# Residue replacements in an antibody Fv against C-X-C motif chemokine 10

The target is C-X-C motif chemokine 10 from Macaca mulatta: IPLSRTVRCTCISISNQPVNPRSLEKLEIIPPSQFCPHVEIIATMKKKGEKRCLNPESKAIKNLLKAVSKERSKRSP

The starting design, numbered sequentially along each chain, is: VH: QVQLVQSGAEVKKPGSSVKVSCKASGGYSSFDYIHWVRQAPGQGLEWIGRILPDFGFTNYNQKFKGRATITADKSTSTAYMELSSLRSEDTAVYYCARVLMTSSPELKYWGQGTLVTVSS VL: QIQLTQSPSSLSASVGDRVTITCSASSSVNSMYWYQQKPGKAPKAWIYYASKLESGVPSRFSGSGSGTDYTLTISSLQPEDFATYYCQQNSSYPDTFGGGTKVEIK

In silico complex, binder last:
């Protein structure tokens, strides 16, 4: 079996749907790896556990990350 | 050639707290992590936690949860690690280290280290 | 948490010797990272993704492995290679380091 240098990222496509921080169950920031040279941001939605891949370079997504971080701080006593 | 500059050595009494700073010359990129790692005299390396300074996300080694607090000030490009309820076992050199998430996930650049000595 | 066991804990070898350091993980990891530390200095990133050399690392160094078993090899030991070498995993929180391997020149 020949060796392949294919890119193997978790995300296949980027979602354009807006994300409300309060609708998130989980937010993952996946570092680059030898198989995926990109940062990946994966949101798991509370409703149905739907997963969405978010654009790390989007200003809206960066604002979402800031908002999610702030919301998590309010939950932590 | 230092990219991360840490605060100076500290001598602390048991039960007190210490806050070590780590300034990144040239600032942070959006997805750069700052990690904190310590090394007791003659011992190996121990991971404390990390922060994503642009956003404030943190992860902690459970061993230090409740005692360690990692923060960052984006306006000064400075990360902080505060360790409370100090014990003699906390005597160590505390390092900050930077991960460039646009490149690869290793601890690529290290600060010079901050010696924290806990003694009565 | 994933425990990393380095072997040996220390070794003494002659200039020109081939030196191999192993790092075994208690469960499978995505990759392994290696650091060189000289006395009184901060660690330096040395090898990433198990086998890729950081900029400035001499070509006599190599890394290999997958899953749970990883190695760092120095093909021809030089006096400047006296240091302690640490492996690190970042696949599962908390990040963990091996106990280190102190390499001494005879």
């Amino acid at each position: 079996i020949p060796l392949s240098r294919t890119v193997r990222c978790t995300c296949i496509s980027i979602s354009n749907q807006p994300v409300n921080p309060r609708s998130l169950e989980k937010l993952e920031i996946i570092p680059p790896s030898q198989f995926c040279p990109h940062v990946e941001i994966i949101a798991t939605m509370k409703k149905k556990g739907e997963k969405r891949c978010l654009n790390p370079e989007s200003k809206a997504i960066k604002n979402l990350l800031k908002a999610v971080s702030k919301e998590r701080s309010k939950r932590s006593p | 050639q230092v990219q991360l500059v840490q605060s100076g050595a500290e001598v602390k009494k048991p039960g007190s707290s210490v806050k070590v700073s780590c300034k990144a010359s040239g600032g942070y990129s959006s997805f750069d992590y700052i990690h904190w790692v310590r090394q007791a005299p003659g011992q190996g390396l121990e991971w404390i936690g990390r922060i994503l300074p642009d956003f404030g996300f943190t992860n902690y080694n459970q061993k230090f949860k409740g005692r360690a607090t990692i923060t960052a000030d984006k306006s000064t490009s400075t990360a902080y690690m505060e360790l409370s309820s100090l014990r003699s076992e906390d005597t160590a050199v505390y390092y900050c280290a930077r991960v460039l998430m646009t490149s690869s996930p290793e601890l690529k650049y290290w600060g010079q280290g901050t010696l924290v000595t806990v003694s009565s | 948490q994933i425990q990393l066991t380095q072997s040996p804990s220390s070794l003494s070898a002659s200039v020109g010797d081939r030196v191999t350091i192993t790092c075994s993980a208690s469960s499978s990891v995505n990759s392994m990272y290696w650091y060189q530390q000289k006395p009184g200095k901060a660690p330096k990133a040395w090898i990433y993704y198990a086998s890729k050399l950081e900029s400035g690392v001499p070509s006599r160094f190599s890394g290999s492995g997958s899953g749970t078993d990883y190695t760092l090899t120095i093909s021809s030991l030089q006096p400047e290679d006296f240091a302690t070498y640490y492996c690190q995993q970042n696949s599962s929180y908390p990040d963990t380091f091996g106990g280190g391997t102190k390499v001494e020149i005879k």

All structures and changes in binding described here are computed predictions, not measurements.

## Heavy-chain P105V, light-chain Y49T

With heavy-chain P105V and light-chain Y49T, predicted affinity is severely compromised. In the parent, here the starting design, CDR-H3 Pro105 rests on target Pro31 and CDR-L2 Tyr49 on target Ser33 and Gln34. The variant cannot be placed reliably, and either replacement could be responsible.

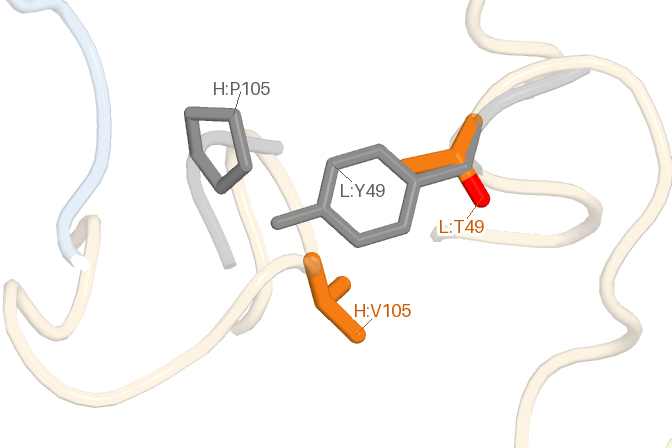
Light-chain Y49T and heavy-chain P105V, with the parent overlaid on the new pose, old side chains gray and new ones orange; target residues, elsewhere blue, are too distant to appear. Here and below, any dashes link polar atoms that lie close in one sampled model; only those that persist from model to model count as bonds in the text.

## Heavy-chain D54Q and F57L

If heavy-chain D54Q and F57L are introduced, binding is expected to stay about the same. In CDR-H2, Leu57 keeps the phenylalanine's contacts with target Leu65, Val68 and Ser69 but gives up Leu27, Ile29 and Arg72. New backbone hydrogen bonds from heavy-chain Gly56 and Thr58 may compensate. Either residue at heavy-chain position 54 only grazes target Lys66.

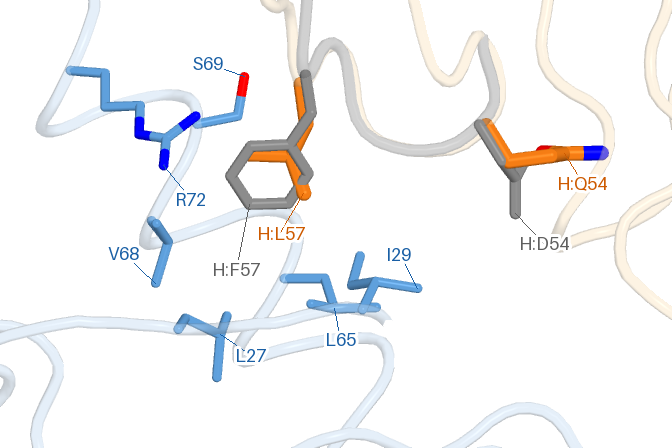
Heavy-chain F57L and D54Q, with target Leu27, Ile29, Leu65, Val68, Ser69 and Arg72.

## Heavy-chain M101K and S103G

The heavy-chain M101K and S103G variant is predicted to bind about as well as the parent. In CDR-H3, Met101 lies against target Pro31, Pro32 and Val39, whereas Lys101 forms a salt bridge with target Glu57. Heavy-chain Gly103 adds a backbone hydrogen bond to target Pro37, so polar gains may offset lost packing.

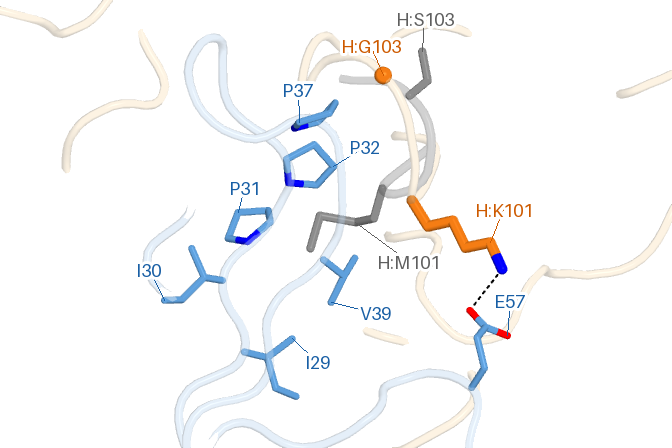
Heavy-chain M101K and S103G, with target residues including Pro31, Pro32, Pro37, Val39 and Glu57.

## Heavy-chain F55Y and F57V, light-chain Y49E

The binder bearing heavy-chain F55Y and F57V with light-chain Y49E is modelled to hold the target far less well than the parent. All three original rings pack against the target, with heavy-chain Phe55 covering its helical Lys62, Leu65 and Lys66. No dependable structure emerges to show which change matters.

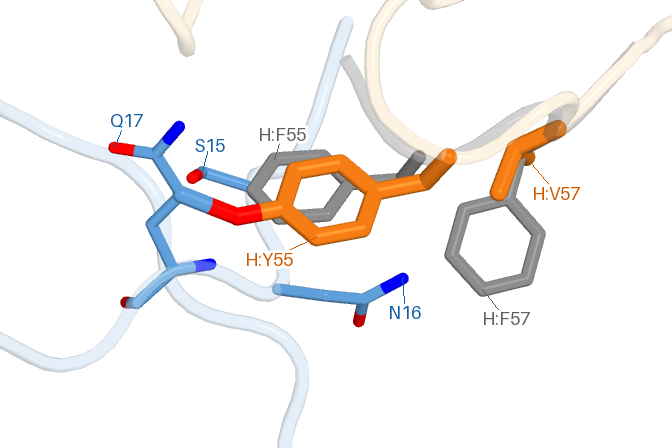
Heavy-chain F55Y and F57V, with the parent overlaid on the new pose, beside target Ser15, Asn16 and Gln17.

## Heavy-chain F31I and F57W

Heavy-chain F31I and F57W greatly weaken predicted binding. In the parent, CDR-H1 Phe31 occupies a hydrophobic patch of target Ile29, Val39, Ile41, Pro56 and Leu65. Both replacements remain hydrophobic, which suggests that shape also matters, although the variant's pose is too uncertain to confirm this.

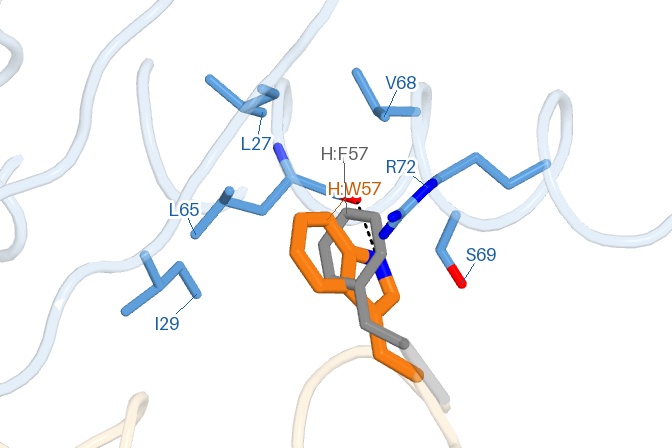
Heavy-chain F57W, with target Leu27, Ile29, Leu65, Val68, Ser69 and Arg72.

## Heavy-chain S30D, M101G and P105A

The complex with the heavy-chain S30D, M101G and P105A variant is computed to be about as tight as the parent's. In CDR-H1, Asp30 replaces serine's hydrogen bond to target Lys62 with packing and a salt bridge. The smaller CDR-H3 residues largely withdraw from the target's Pro31 and Pro32 loop, perhaps cancelling that gain.

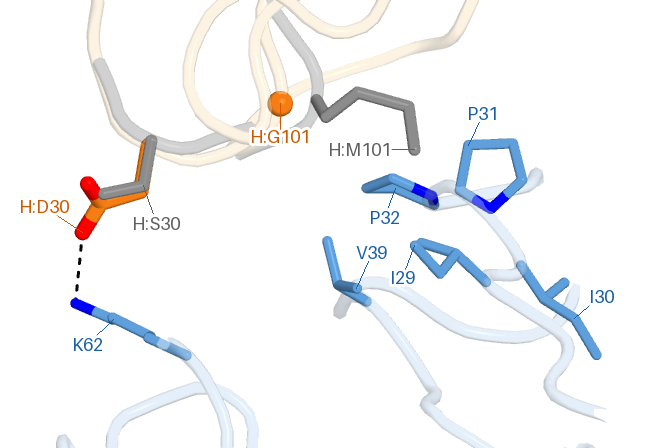
Heavy-chain M101G and S30D, with target residues including Pro31, Pro32, Val39 and Lys62.

## Heavy-chain F55N and F57S

For heavy-chain F55N and F57S, predicted affinity falls sharply. Both phenylalanines pack around target Leu65, and small polar side chains probably cannot cover this hydrophobic face of the helix. The variant has no well-defined pose.

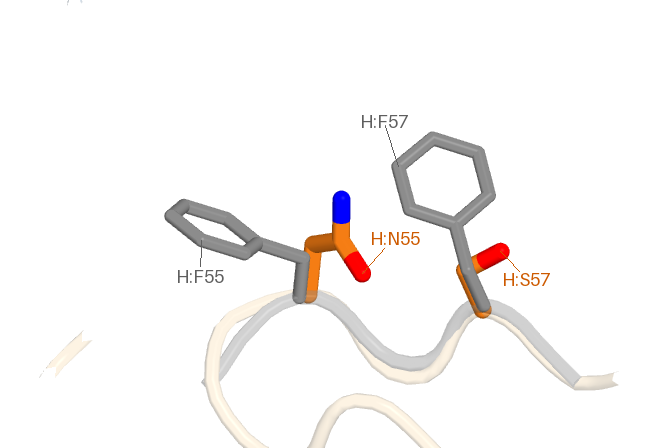
Heavy-chain F57S and F55N, with the parent overlaid on the new pose and no target residue near enough to draw.

## Heavy-chain D54E and F57I, light-chain N90Q

If heavy-chain D54E and F57I are introduced with light-chain N90Q, binding is expected to weaken greatly. In the parent, heavy-chain Asp54 only brushes the target and CDR-L3 Asn90 makes no persistent contact. Losing the broad packing of heavy-chain Phe57 is therefore the likeliest cause, though the new contacts cannot be assigned.

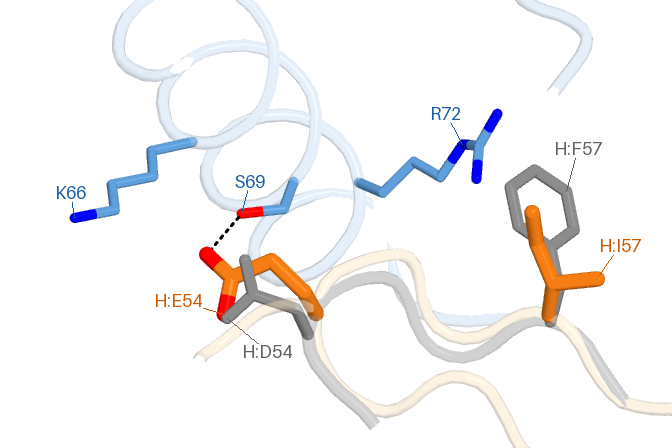
Heavy-chain F57I and D54E, with the parent overlaid on the new pose, beside target Lys66, Ser69 and Arg72.

## Heavy-chain S30D, light-chain N90S and P94E

Versus the parent, the variant with heavy-chain S30D and light-chain N90S and P94E is predicted to bind better. Heavy-chain Asp30 again turns a hydrogen bond with the positively charged target Lys62 into a salt bridge. In the light chain, Ser90 grazes target Pro31, Glu94 makes no lasting contact, and Ser92 gains a hydrogen bond to target Glu28. The charge pair plausibly helps but is not tested alone. This variant becomes the parent.

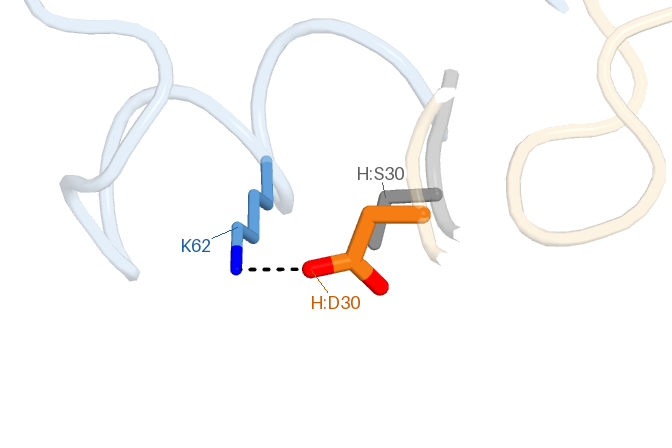
Heavy-chain S30D, with target Lys62.

## Heavy-chain M101E and P105A, light-chain S92N

The binder bearing heavy-chain M101E and P105A with light-chain S92N is predicted to adhere far worse than the parent. Heavy-chain Glu101 abandons methionine's packing and places a negative charge near target Glu57. Repulsion is a reasonable inference, since variants with lysine or glycine here are tolerated. Heavy-chain Ala105 also loses packing on target Pro32, and light-chain Asn92 on target Glu28.

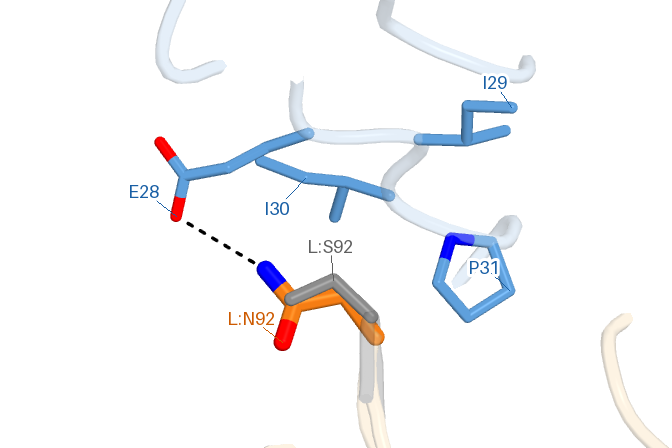
Light-chain S92N, with target Glu28, Ile29, Ile30 and Pro31.

## Heavy-chain F57L and P105A

Heavy-chain F57L and P105A strengthen predicted binding. Heavy-chain Leu57 stays on target Leu65 and trades packing on Ile29 and Arg72 for Val68 and Ser69, while heavy-chain Gly56 takes over the backbone hydrogen bond to target Ser69. Heavy-chain Ala105 retains target Pro31 but not Pro32. Leucine may fit the helix well, yet each replacement also occurs in a neutral variant, so neither earns sole credit. Both are carried forward.

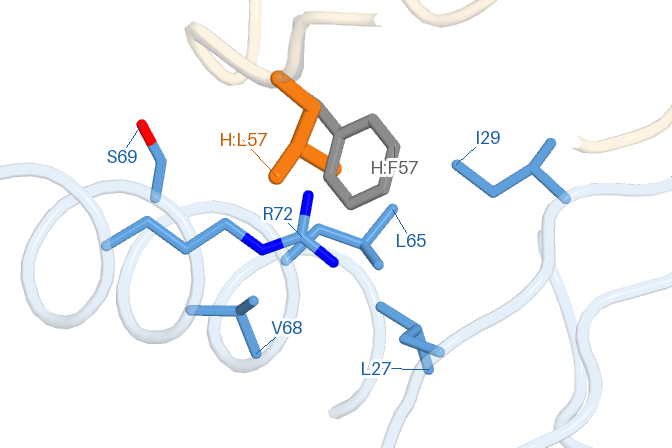
Heavy-chain F57L, with target Leu27, Ile29, Leu65, Val68, Ser69 and Arg72.

## Heavy-chain Y28F, light-chain Y93S

The complex carrying heavy-chain Y28F and light-chain Y93S is modelled to be about as tight as the parent's. Heavy-chain position 28 makes no stable contact either way. In CDR-L3, Ser93 loses tyrosine's hydrogen bonds to target Lys26 and Glu28, suggesting that they are dispensable or offset by a new one between light-chain Ser51 and target Arg5. The parent is retained.

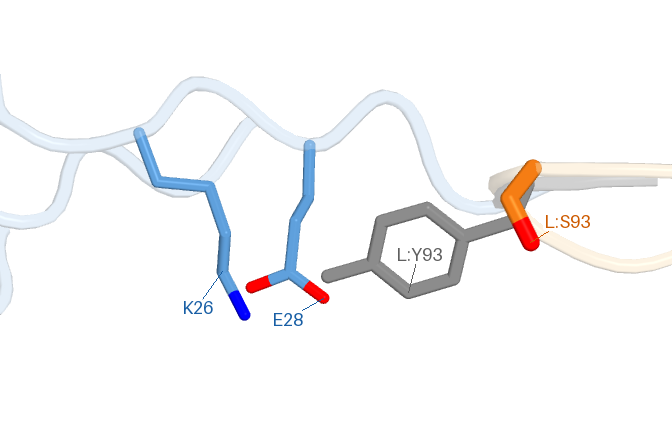
Light-chain Y93S, with target Lys26 and Glu28.

## Heavy-chain S104R, light-chain A50H and S92L

With heavy-chain S104R and light-chain A50H and S92L, computed affinity is heavily compromised. The first two positions originally skim target Pro32 and Gln34, respectively, while light-chain Ser92 engages target Glu28 and Ile30. Larger side chains may crowd the interface, but no trustworthy pose is available to check this.

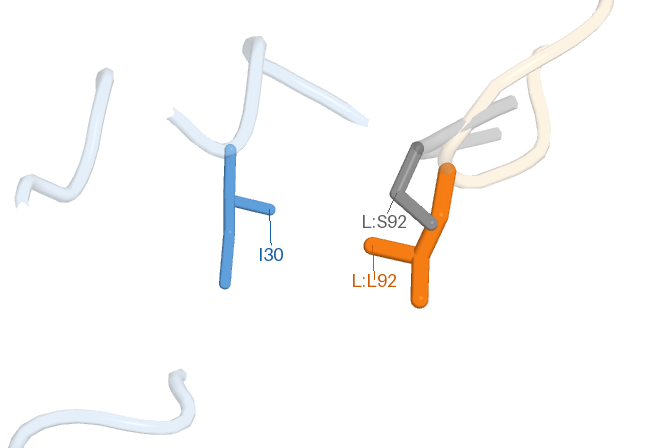
Light-chain S92L, with the parent overlaid on the new pose, beside target Ile30.

## Heavy-chain D54Q and L100K

If heavy-chain D54Q and L100K are introduced, binding is expected to improve. Heavy-chain Gln54, like the aspartate, scarcely reaches target Lys66, and CDR-H3 position 100 has no consistent contact before or after. Elsewhere, light-chain Ser92 loses its hydrogen bond and heavy-chain Lys74 nears the like-charged target Lys66, so the contacts do not explain the gain. This variant becomes the parent.

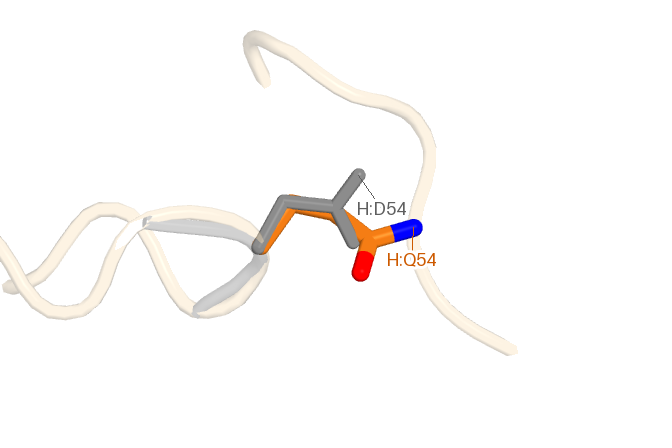
Heavy-chain D54Q, with no target residue near enough to draw.

## Heavy-chain Q54E and L57F

The heavy-chain Q54E and L57F variant is predicted to bind about as well as the parent. Heavy-chain Glu54 gains a salt bridge with target Lys66, while heavy-chain Phe57 recovers target Ile29 at the expense of packing on Val68 and Ser69. These changes may balance, and neither is kept.

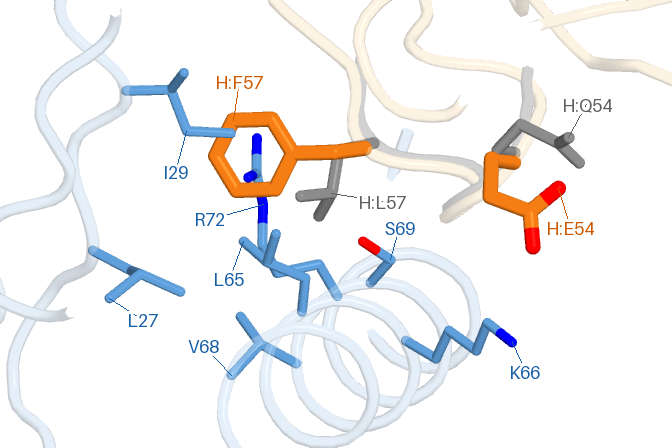
Heavy-chain L57F and Q54E, with target residues including Ile29, Leu65, Lys66, Val68 and Ser69.

## Heavy-chain F55L, light-chain N30S

The binder bearing heavy-chain F55L and light-chain N30S is modelled to grip the target far more weakly than the parent. Heavy-chain Leu55 still touches target Leu65 but no longer Lys62 or Lys66, whereas the marginal contacts of light-chain position 30 are unchanged. The aromatic ring is probably needed to span the aliphatic parts of both lysines.

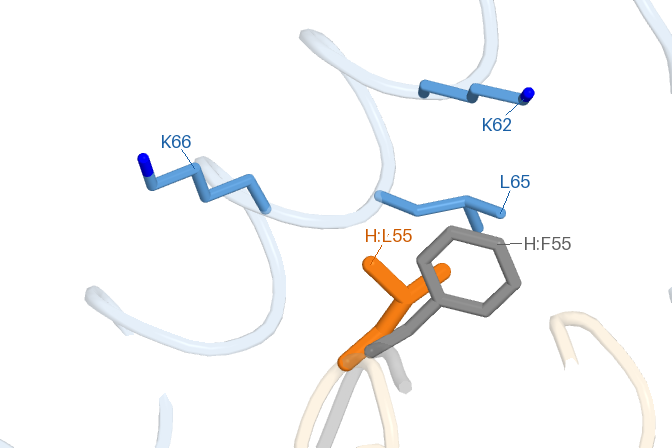
Heavy-chain F55L, with target Lys62, Leu65 and Lys66.

## Heavy-chain L57I and S104G

Heavy-chain L57I and S104G weaken predicted binding. Heavy-chain Leu57 reaches target Leu65, Val68, Ser69 and Arg72, but isoleucine retains only Leu65. Heavy-chain position 104 stays peripheral. Branching near the backbone may fit this helix poorly, in line with the earlier valine and isoleucine variants.

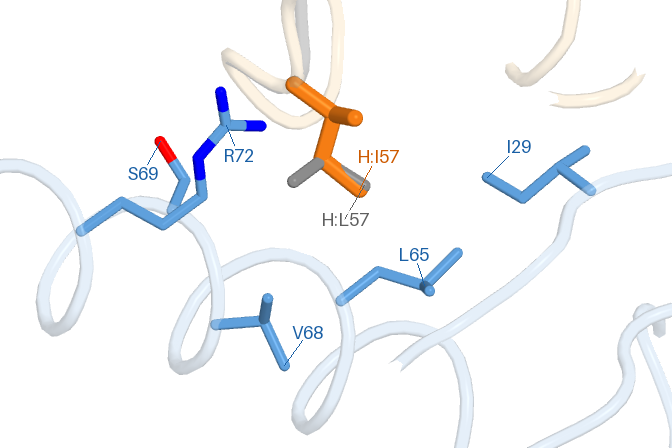
Heavy-chain L57I, with target Ile29, Leu65, Val68, Ser69 and Arg72.

## The resulting design and what the target favors

The best design combines heavy-chain S30D, D54Q, F57L, L100K and P105A with light-chain N90S and P94E. Its interface is confidently modelled, and it is predicted to bind far better than the starting design.

Its sequence is: VH: QVQLVQSGAEVKKPGSSVKVSCKASGGYSDFDYIHWVRQAPGQGLEWIGRILPQFGLTNYNQKFKGRATITADKSTSTAYMELSSLRSEDTAVYYCARVKMTSSAELKYWGQGTLVTVSS VL: QIQLTQSPSSLSASVGDRVTITCSASSSVNSMYWYQQKPGKAPKAWIYYASKLESGVPSRFSGSGSGTDYTLTISSLQPEDFATYYCQQSSSYEDTFGGGTKVEIK

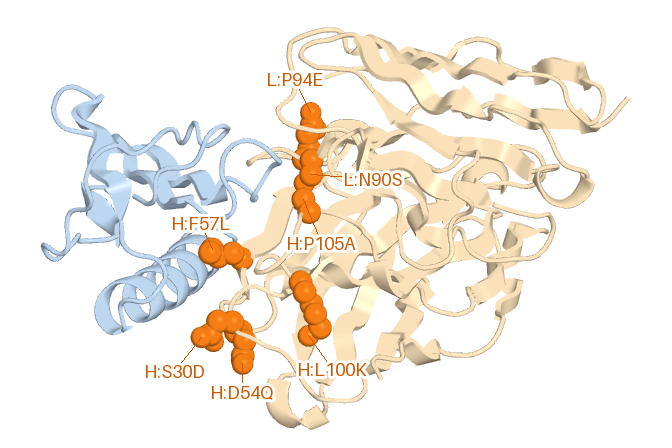
The final complex, with the target pale blue, the binder pale orange and side chains differing from the start as orange spheres.

The predictions favor a hydrophobic heavy-chain core around target Leu65: Phe31 against target Ile41 and Pro56, Phe55 across target Lys62 and Lys66, and leucine or phenylalanine at position 57. Beside it, they favor an acidic heavy-chain residue 30 paired with target Lys62. The target loop from Pro31 to Gln34 is covered by heavy-chain Met101, alanine or proline at heavy-chain position 105, and aromatic light-chain Tyr49, while the small light-chain Ser92 rests on target Ile30.

Because every variant combines replacements, the features to avoid are inferences. In the heavy chain, the predictions disfavor replacing Phe31 or Phe55, placing a β-branched, small polar or very bulky residue at position 57, and putting a negative charge at position 101 near target Glu57. They also disfavor removing the ring of light-chain Tyr49 and enlarging the small residues at the edge of the interface, including light-chain Ser92.